Target: PTS system, glucose-specific IIA component

Target sequence: MFNFLKKKKEVSIVAPMTGEIIEIGKVPDKVFAEKMVGDGLAIKPTDGVVVAPCNGKVIQVFPTKHAMGLLTLEGLEILIHIGLDTVSLKGNGFKIFVEPGDNVKKGDRLLKVDLDYVSENAKSTITPIIITNIDAVNRLLVRNGTVEKGKDVIMSIELK

Starting binder sequence: EKERRERGEKITQKEIDEGTKALKKLRKNYKNEEARKRLYKLLGTKQERKLLKEFIKLLEDGKDKEKAKDYLKMIEMKLKGKARQNN

Predicted starting complex, target first:
Amino acid sequence: MFNFLKKKKEVSIVAPMTGEIIEIGKVPDKVFAEKMVGDGLAIKPTDGVVVAPCNGKVIQVFPTKHAMGLLTLEGLEILIHIGLDTVSLKGNGFKIFVEPGDNVKKGDRLLKVDLDYVSENAKSTITPIIITNIDAVNRLLVRNGTVEKGKDVIMSIELK
Amino acid sequence: EKERRERGEKITQKEIDEGTKALKKLRKNYKNEEARKRLYKLLGTKQERKLLKEFIKLLEDGKDKEKAKDYLKMIEMKLKGKARQNN
Repeated sequence: MFNFLKKKKEVSIVAPMTGEIIEIGKVPDKVFAEKMVGDGLAIKPTDGVVVAPCNGKVIQVFPTKHAMGLLTLEGLEILIHIGLDTVSLKGNGFKIFVEPGDNVKKGDRLLKVDLDYVSENAKSTITPIIITNIDAVNRLLVRNGTVEKGKDVIMSIELK
Repeated sequence: EKERRERGEKITQKEIDEGTKALKKLRKNYKNEEARKRLYKLLGTKQERKLLKEFIKLLEDGKDKEKAKDYLKMIEMKLKGKARQNN
């Protein structure tokens, strides 16, 4: 049992989108599947609303709005990369509701994506959710199955 | 501050061909296990990121160039997270 050393932190990440969990190794993009940017999972979404998976701060919104970075209160950095090859859409199909520096609470709306547009014009709607500073992580547990945005825990992280 | 370097240089067809060849090799490397291991090691260094930036500038506008920029930005974000963690 952890005691004074209760500084050992566990962080729970909820689904940022409603859909089905895809194991990271099965994402059809080697940069994600080989964990070149970090570890996590992906979601095959059924709805285009994207919400904050944690309490924290928006630290980056990519110029084309298809990806964003969050910093949790515990110091984890999370990349949400909506779809695959979606940088090529040049912002079409994405509506952003936040900007860098904004504080967010779990469940806050971050952006909305037109899933039909992405499905028709990019490689995939499959959306990696990646912890990019994985060296801070002692243990990462991921789930499978169908998840609802803002409600279902998808990752449990034990920090070093 | 001036963009003299960019204005004063013409990219030759040979340089475009070499950059295009390098990008195609990079794409093949993703599909080849040996090459993925090399790429995985390379993307972690500041020098290799600088080389990738130079190759991206040589690519013609299109999906391959945009995809390469996206990957580079994601790697840079990862590295900023590591530095922040060490503080």

Every structure and binding outcome here was predicted by computation, and none was measured.

## Step 1: Met74→Phe

Met74→Phe, in the binder's fifth helix, gave a predicted loss. Neither the starting binder nor the aromatic variant could be placed reliably on the target, so contacts offered no explanation. The starting binder remained the parent sequence.

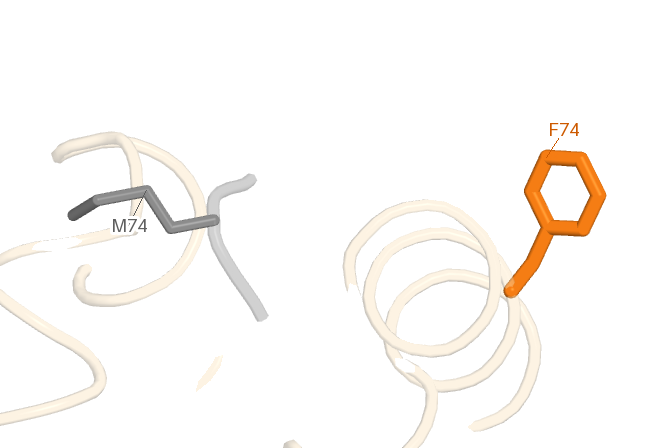
Met74→Phe with the old binder overlaid on the new pose, old side chain gray and new orange; no target residue (blue in close-ups) is near enough to draw. In every panel, a dashed line is a polar contact in that particular model; the text counts only contacts that most of the models share.

## Step 2: Met74→Tyr

Met74→Tyr produced a predicted loss as well. A ring with a hydroxyl able to hydrogen-bond left the binding mode unresolved, and the substitution was dropped.

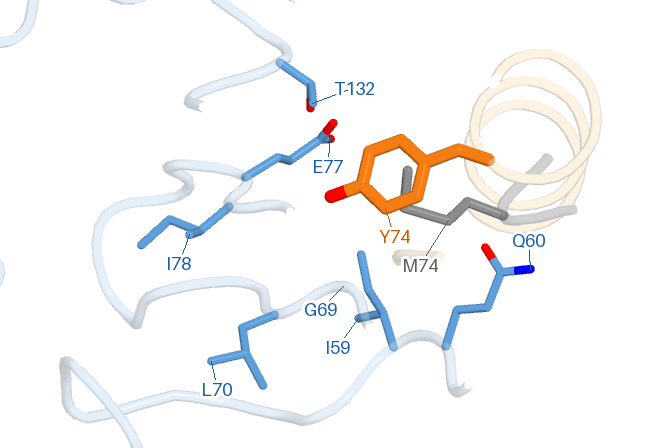
Met74→Tyr, old binder overlaid on the new pose, with target Ile59, Gln60, Glu77 and Thr132.

## Step 3: Met77→Val

With Met77→Val, further along the same helix, the result was a predicted loss. The shorter, branched side chain brought no dependable pose from which to read a cause, and Met77 stayed.

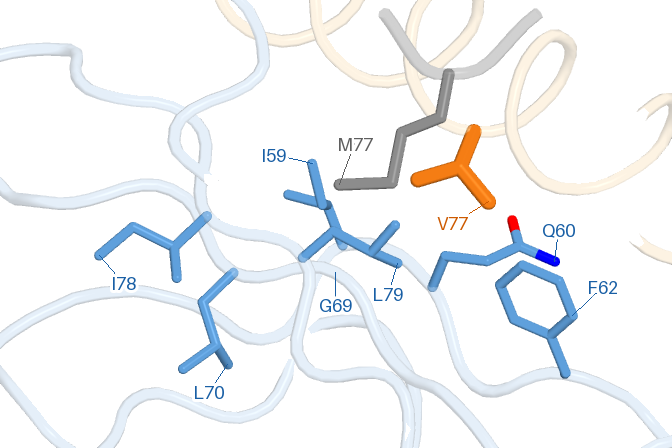
Met77→Val with target Ile59, Gln60, Phe62 and Leu79.

## Step 4: Met74→Leu

Met74→Leu led to a predicted loss. Leucine roughly preserved methionine's size and hydrophobicity, but the binder's placement was still uncertain, and the parent sequence was unchanged.

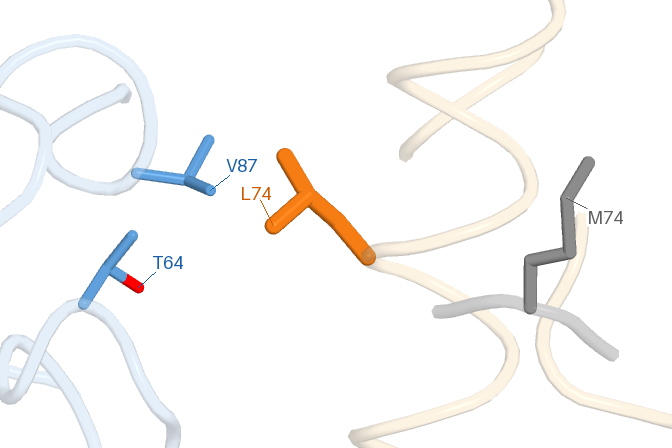
Met74→Leu, old binder overlaid on the new pose, with target Thr64 and Val87.

## Step 5: Asn32→Asp + Arg38→Asn + Gln47→Leu

Asn32→Asp + Arg38→Asn + Gln47→Leu brought a predicted gain. The binder now adopted a well-defined pose, in which Leu47, in helix 4, rested against target Met36. Asp32, in a loop, and Asn38, in helix 3, made no consistent contact with the target.

Leucine is a more natural partner than glutamine for a nonpolar methionine, which may have helped settle the pose. The other substitutions could have acted through the binder's fold or charge, however, and none was tested alone. All three entered the parent sequence.

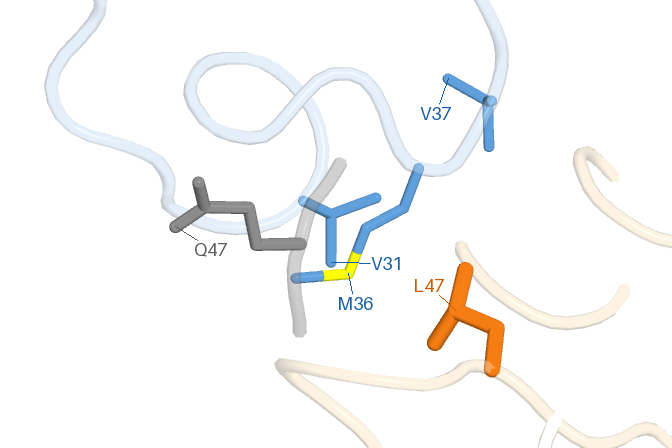
Gln47→Leu, old binder overlaid on the new pose, with target Val31, Met36 and Val37.

## Step 6: Thr45→Leu + Asp70→Asn

Thr45→Leu + Asp70→Asn caused a large predicted loss. In the parent sequence, loop residue Thr45 only grazed target Glu34 and Met36. Asp70, in helix 5, hydrogen-bonded to target His66 and His81 and lay against His66 and Val87.

The variant had no reliable pose. Asparagine keeps aspartate's shape but loses its charge and turns an acceptor into a donor, which could have upset the histidine pairing. A contribution from Leu45 could not be excluded, and both were discarded.

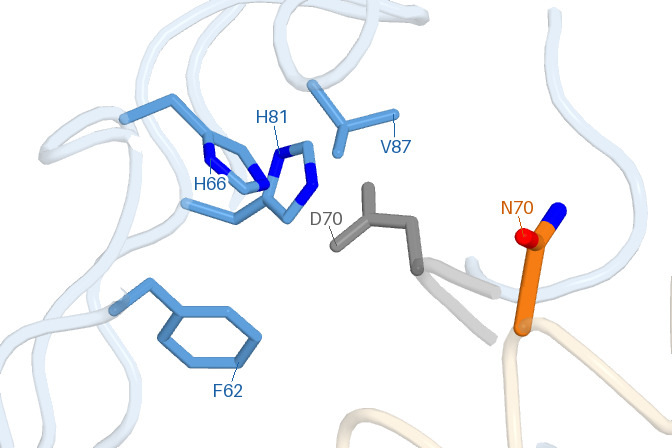
Asp70→Asn with target Phe62, His66, His81 and Val87.

## Step 7: Leu47→Met + Met77→Phe

Leu47→Met + Met77→Phe left predicted binding essentially unchanged. Met47 did not maintain leucine's contact with target Met36. Phe77 kept methionine's contacts with target Gly69 and Leu79 and spread onto Ile59, Gln60, Glu77, Ile78 and Thr132. A like-charge approach between binder Arg5 and target Lys160 also disappeared.

This strand surface evidently had room for a ring. Its broader packing may have offset the contact lost at position 47, or neither may have mattered much. The parent sequence was retained.

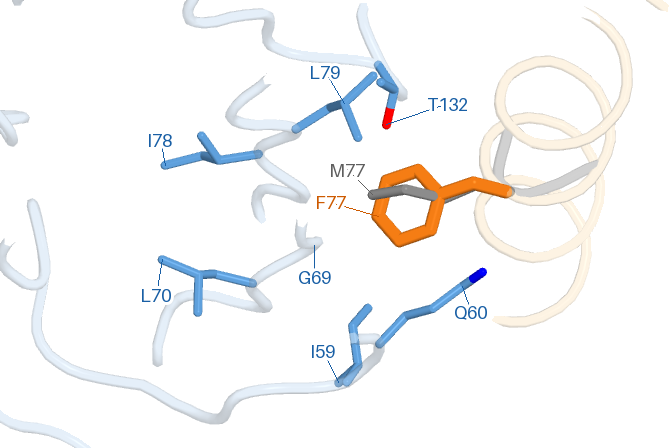
Met77→Phe with target Ile59, Gln60, Gly69, Leu79 and Thr132.

## Step 8: Glu66→Lys + Arg84→Gln

A large predicted loss followed Glu66→Lys + Arg84→Gln, both in helix 5. Binder Glu66 had lightly touched target Val87 and Lys90, while Arg84 had formed a salt bridge with target Glu77.

The variant could not be placed with confidence. Lys66 would bring positive charge toward Lys90, and neutral Gln84 could not form the salt bridge. Either might explain the result, and neither was kept.

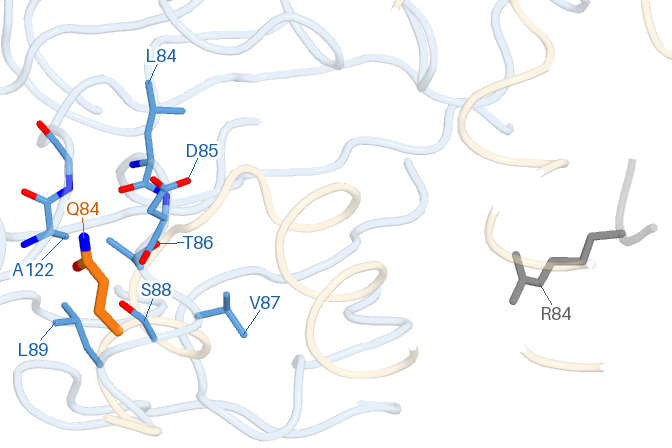
Arg84→Gln, variant overlaid on the earlier pose, with target Asp85, Val87, Ser88 and Lys123.

## Step 9: Lys67→Met + Tyr71→Arg

Lys67→Met + Tyr71→Arg resulted in a large predicted loss. In helix 5, Lys67 had packed and formed a salt bridge with target Asp85, despite lying near target Lys123. Tyr71 had hydrogen-bonded to target Asp29 and leaned on Asp29 and Val31.

No settled pose remained. Methionine removed a charge partner for Asp85, and arginine may have suited nonpolar Val31 poorly, but the effects could not be separated. The parent sequence stood.

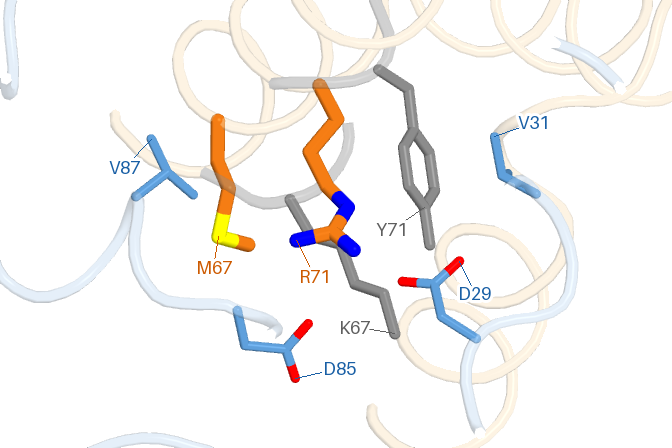
Lys67→Met and Tyr71→Arg, variant overlaid on the earlier pose, with target Asp29, Val31, Asp85 and Val87.

## Step 10: Arg5→Asp + Met74→Asn + Arg84→Lys

For Arg5→Asp + Met74→Asn + Arg84→Lys, the outcome was a large predicted loss. Binder Met74 had nestled among target Phe32, Phe62, Leu79 and His81, and the variant lacked a trustworthy pose.

A short, polar asparagine in that largely hydrophobic patch was a plausible cause, though not an isolated one. In principle, Asp5 in helix 1 removed the repulsion with target Lys160, while Lys84 kept the charge needed for target Glu77 with a different geometry. None was carried forward.

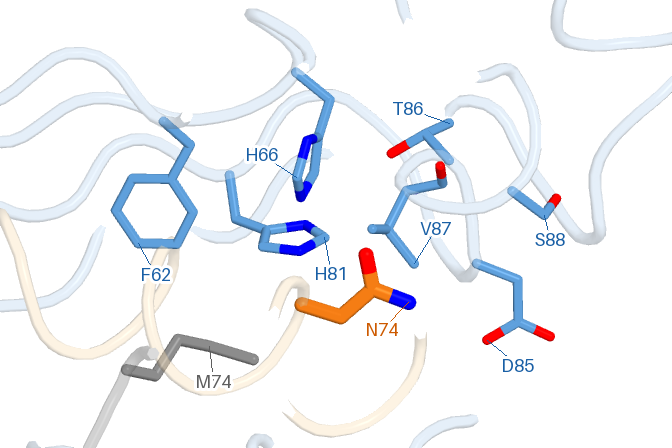
Met74→Asn, variant overlaid on the earlier pose, with target Phe62, His66, His81 and Val87.

## Step 11: Met74→Phe

Met74→Phe, now made in the parent sequence from step 5, gave a large predicted loss. Methionine's packing against target Phe32, Phe62, Leu79 and His81 gave way to an uncertain pose.

This substitution came alone, so hydrophobicity was not sufficient at this position. The patch probably favored a slender, flexible chain over a rigid ring, consistent with the earlier, less informative tyrosine and leucine results. Met74 stayed.

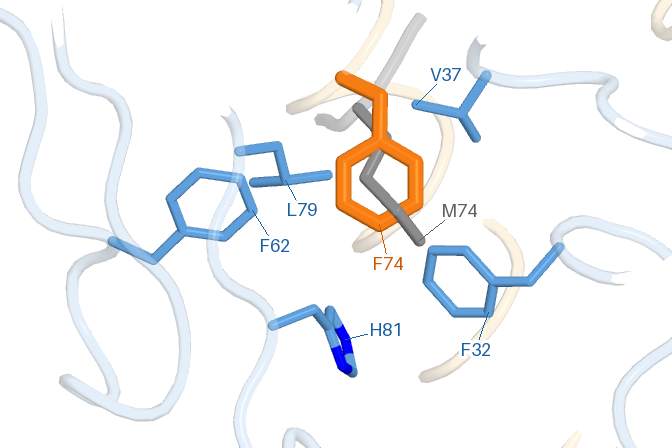
Met74→Phe with target Phe32, Val37, Phe62, Leu79 and His81.

## Step 12: Asp70→Tyr + Tyr71→Trp

Asp70→Tyr + Tyr71→Trp incurred a large predicted loss. Binder Asp70 had hydrogen-bonded to target His66 and His81, and Tyr71 to target Asp29, whereas the variant found no dependable placement.

Enlarging adjacent side chains may have crowded the interface. As in step 6, the carboxylate facing the histidines was gone, again alongside another substitution. Both were rejected.

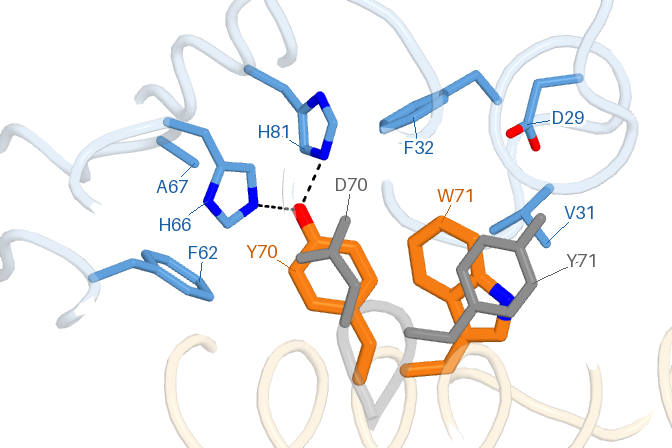
Asp70→Tyr and Tyr71→Trp with target Asp29, Val31, His66 and His81.

## Step 13: Gly81→Lys

Gly81→Lys, in helix 5, delivered a large predicted gain. Where glycine had only brushed target Glu77, lysine packed against Glu77 and Asn133. Binder helix 4 also gained contacts: Leu47 with target Lys35, Lys50 with Met36, and Leu51 with Val31. Binder Lys67 stopped packing on target Asp85, Met74 left target His81, and Arg5 was no longer near target Lys160.

Lysine favors a helix more than glycine does, and its charge suits an acidic neighbor, although no salt bridge appeared. The distant changes suggested that the binder had also shifted slightly. Lys81 joined the parent sequence.

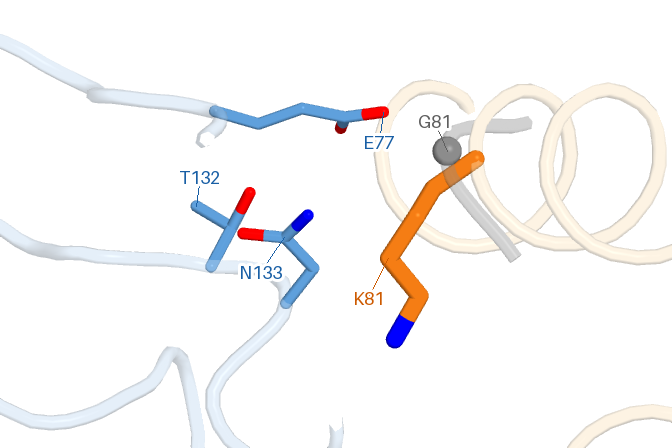
Gly81→Lys with target Glu77, Thr132 and Asn133.

## Step 14: Glu54→Val + Glu66→Val

Glu54→Val + Glu66→Val came with a large predicted loss. Glu54, in helix 4, had formed a salt bridge with target Lys30 and packed against Lys30, Val31 and Met36; valine reached only Met36. Glu66 had lain against target Val87, Ser88 and Lys90; valine kept only Val87. Binder Asp70 also lost its packing on target His66.

These lysine-bearing edges of the site seemed to prefer long, acidic side chains, and valine is also a poor helix former. Each substitution's share was unknown, and both glutamates were retained.

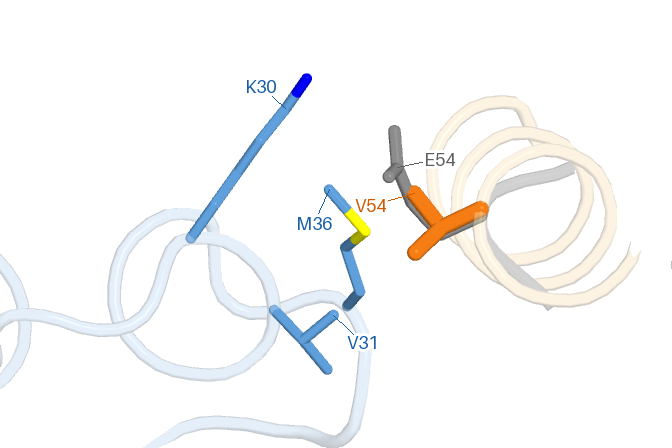
Glu54→Val with target Lys30, Val31 and Met36.

## Step 15: Tyr71→Val + Lys81→Gly

Tyr71→Val + Lys81→Gly yielded a predicted gain. Both local contacts shrank: Val71 only skimmed target Val31, where tyrosine had packed, and Gly81 gave up Asn133 and just grazed Glu77. Elsewhere, binder Lys67 gained a salt bridge with target Asp29, and Lys78 packed on target Val37. Binder Leu51 and Glu54 left target Val31, Glu66 left target Lys90, and Glu48 came near the like-charged target Asp135.

Local packing did not explain the improvement. Removing the ring may have let helix 5 reseat and opened Asp29 to Lys67. Lys81 was dispensable in this setting, though it was never tested with Val71. Both substitutions were kept.

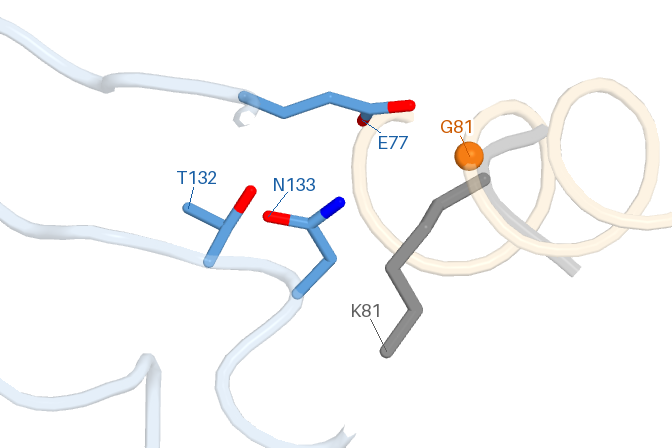
Lys81→Gly with target Glu77, Thr132 and Asn133.

## The resulting design

The step 15 design was the best overall, with a confidently modelled interface and a large predicted gain over the start. It carried Asn32→Asp + Arg38→Asn + Gln47→Leu + Tyr71→Val.

Final binder sequence: EKERRERGEKITQKEIDEGTKALKKLRKNYKDEEARKNLYKLLGTKLERKLLKEFIKLLEDGKDKEKAKDVLKMIEMKLKGKARQNN

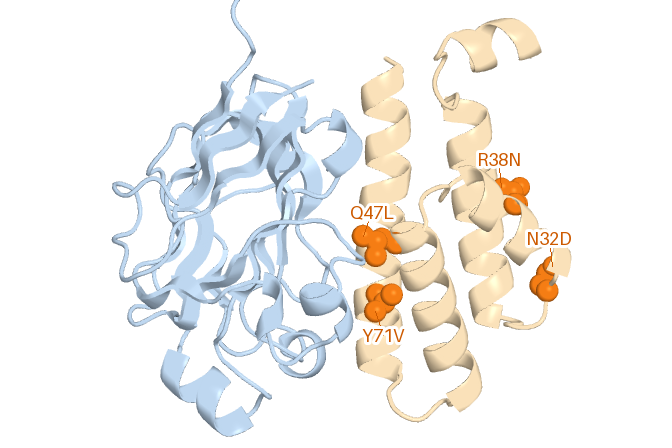
The final complex, target pale blue and binder pale orange, with side chains that differ from the start as orange spheres.

## What the predictions favored

The predictions favored an interface centered on binder helix 5. Flexible, nonpolar Met74 covered target Phe32, Val37, Phe62 and Leu79, while a small acid, Asp70, hydrogen-bonded to target His66 and His81. Met77 covered target Gly69, Leu79 and Thr132, where phenylalanine also appeared to fit.

Around this core they favored long, charged side chains. Binder Lys67 paired with target Asp29 and Arg84 with Glu77, while Lys78 hydrogen-bonded to the backbone of Val37 and Thr132. Lys73 lay against target Phe62 and Pro63, and Glu66 against Val87 and Ser88. On helix 4, Leu47 and Leu51 covered the target's Lys35–Val37 loop, Lys50 paired with Glu34, and Glu54 with Lys30. Position 71 did best with a small valine, alongside Gly81.

The clearest thing to avoid was an aromatic ring at position 74. On the weaker evidence of combined substitutions, the predictions also disfavored a polar residue there, arginine or tryptophan at 71, and replacing Glu54, Glu66, Lys67, Asp70 or Arg84. Like-charge approaches remained between binder Glu48 and target Asp135 and between binder Lys57 and target Lys30; whether relieving them would help was untested.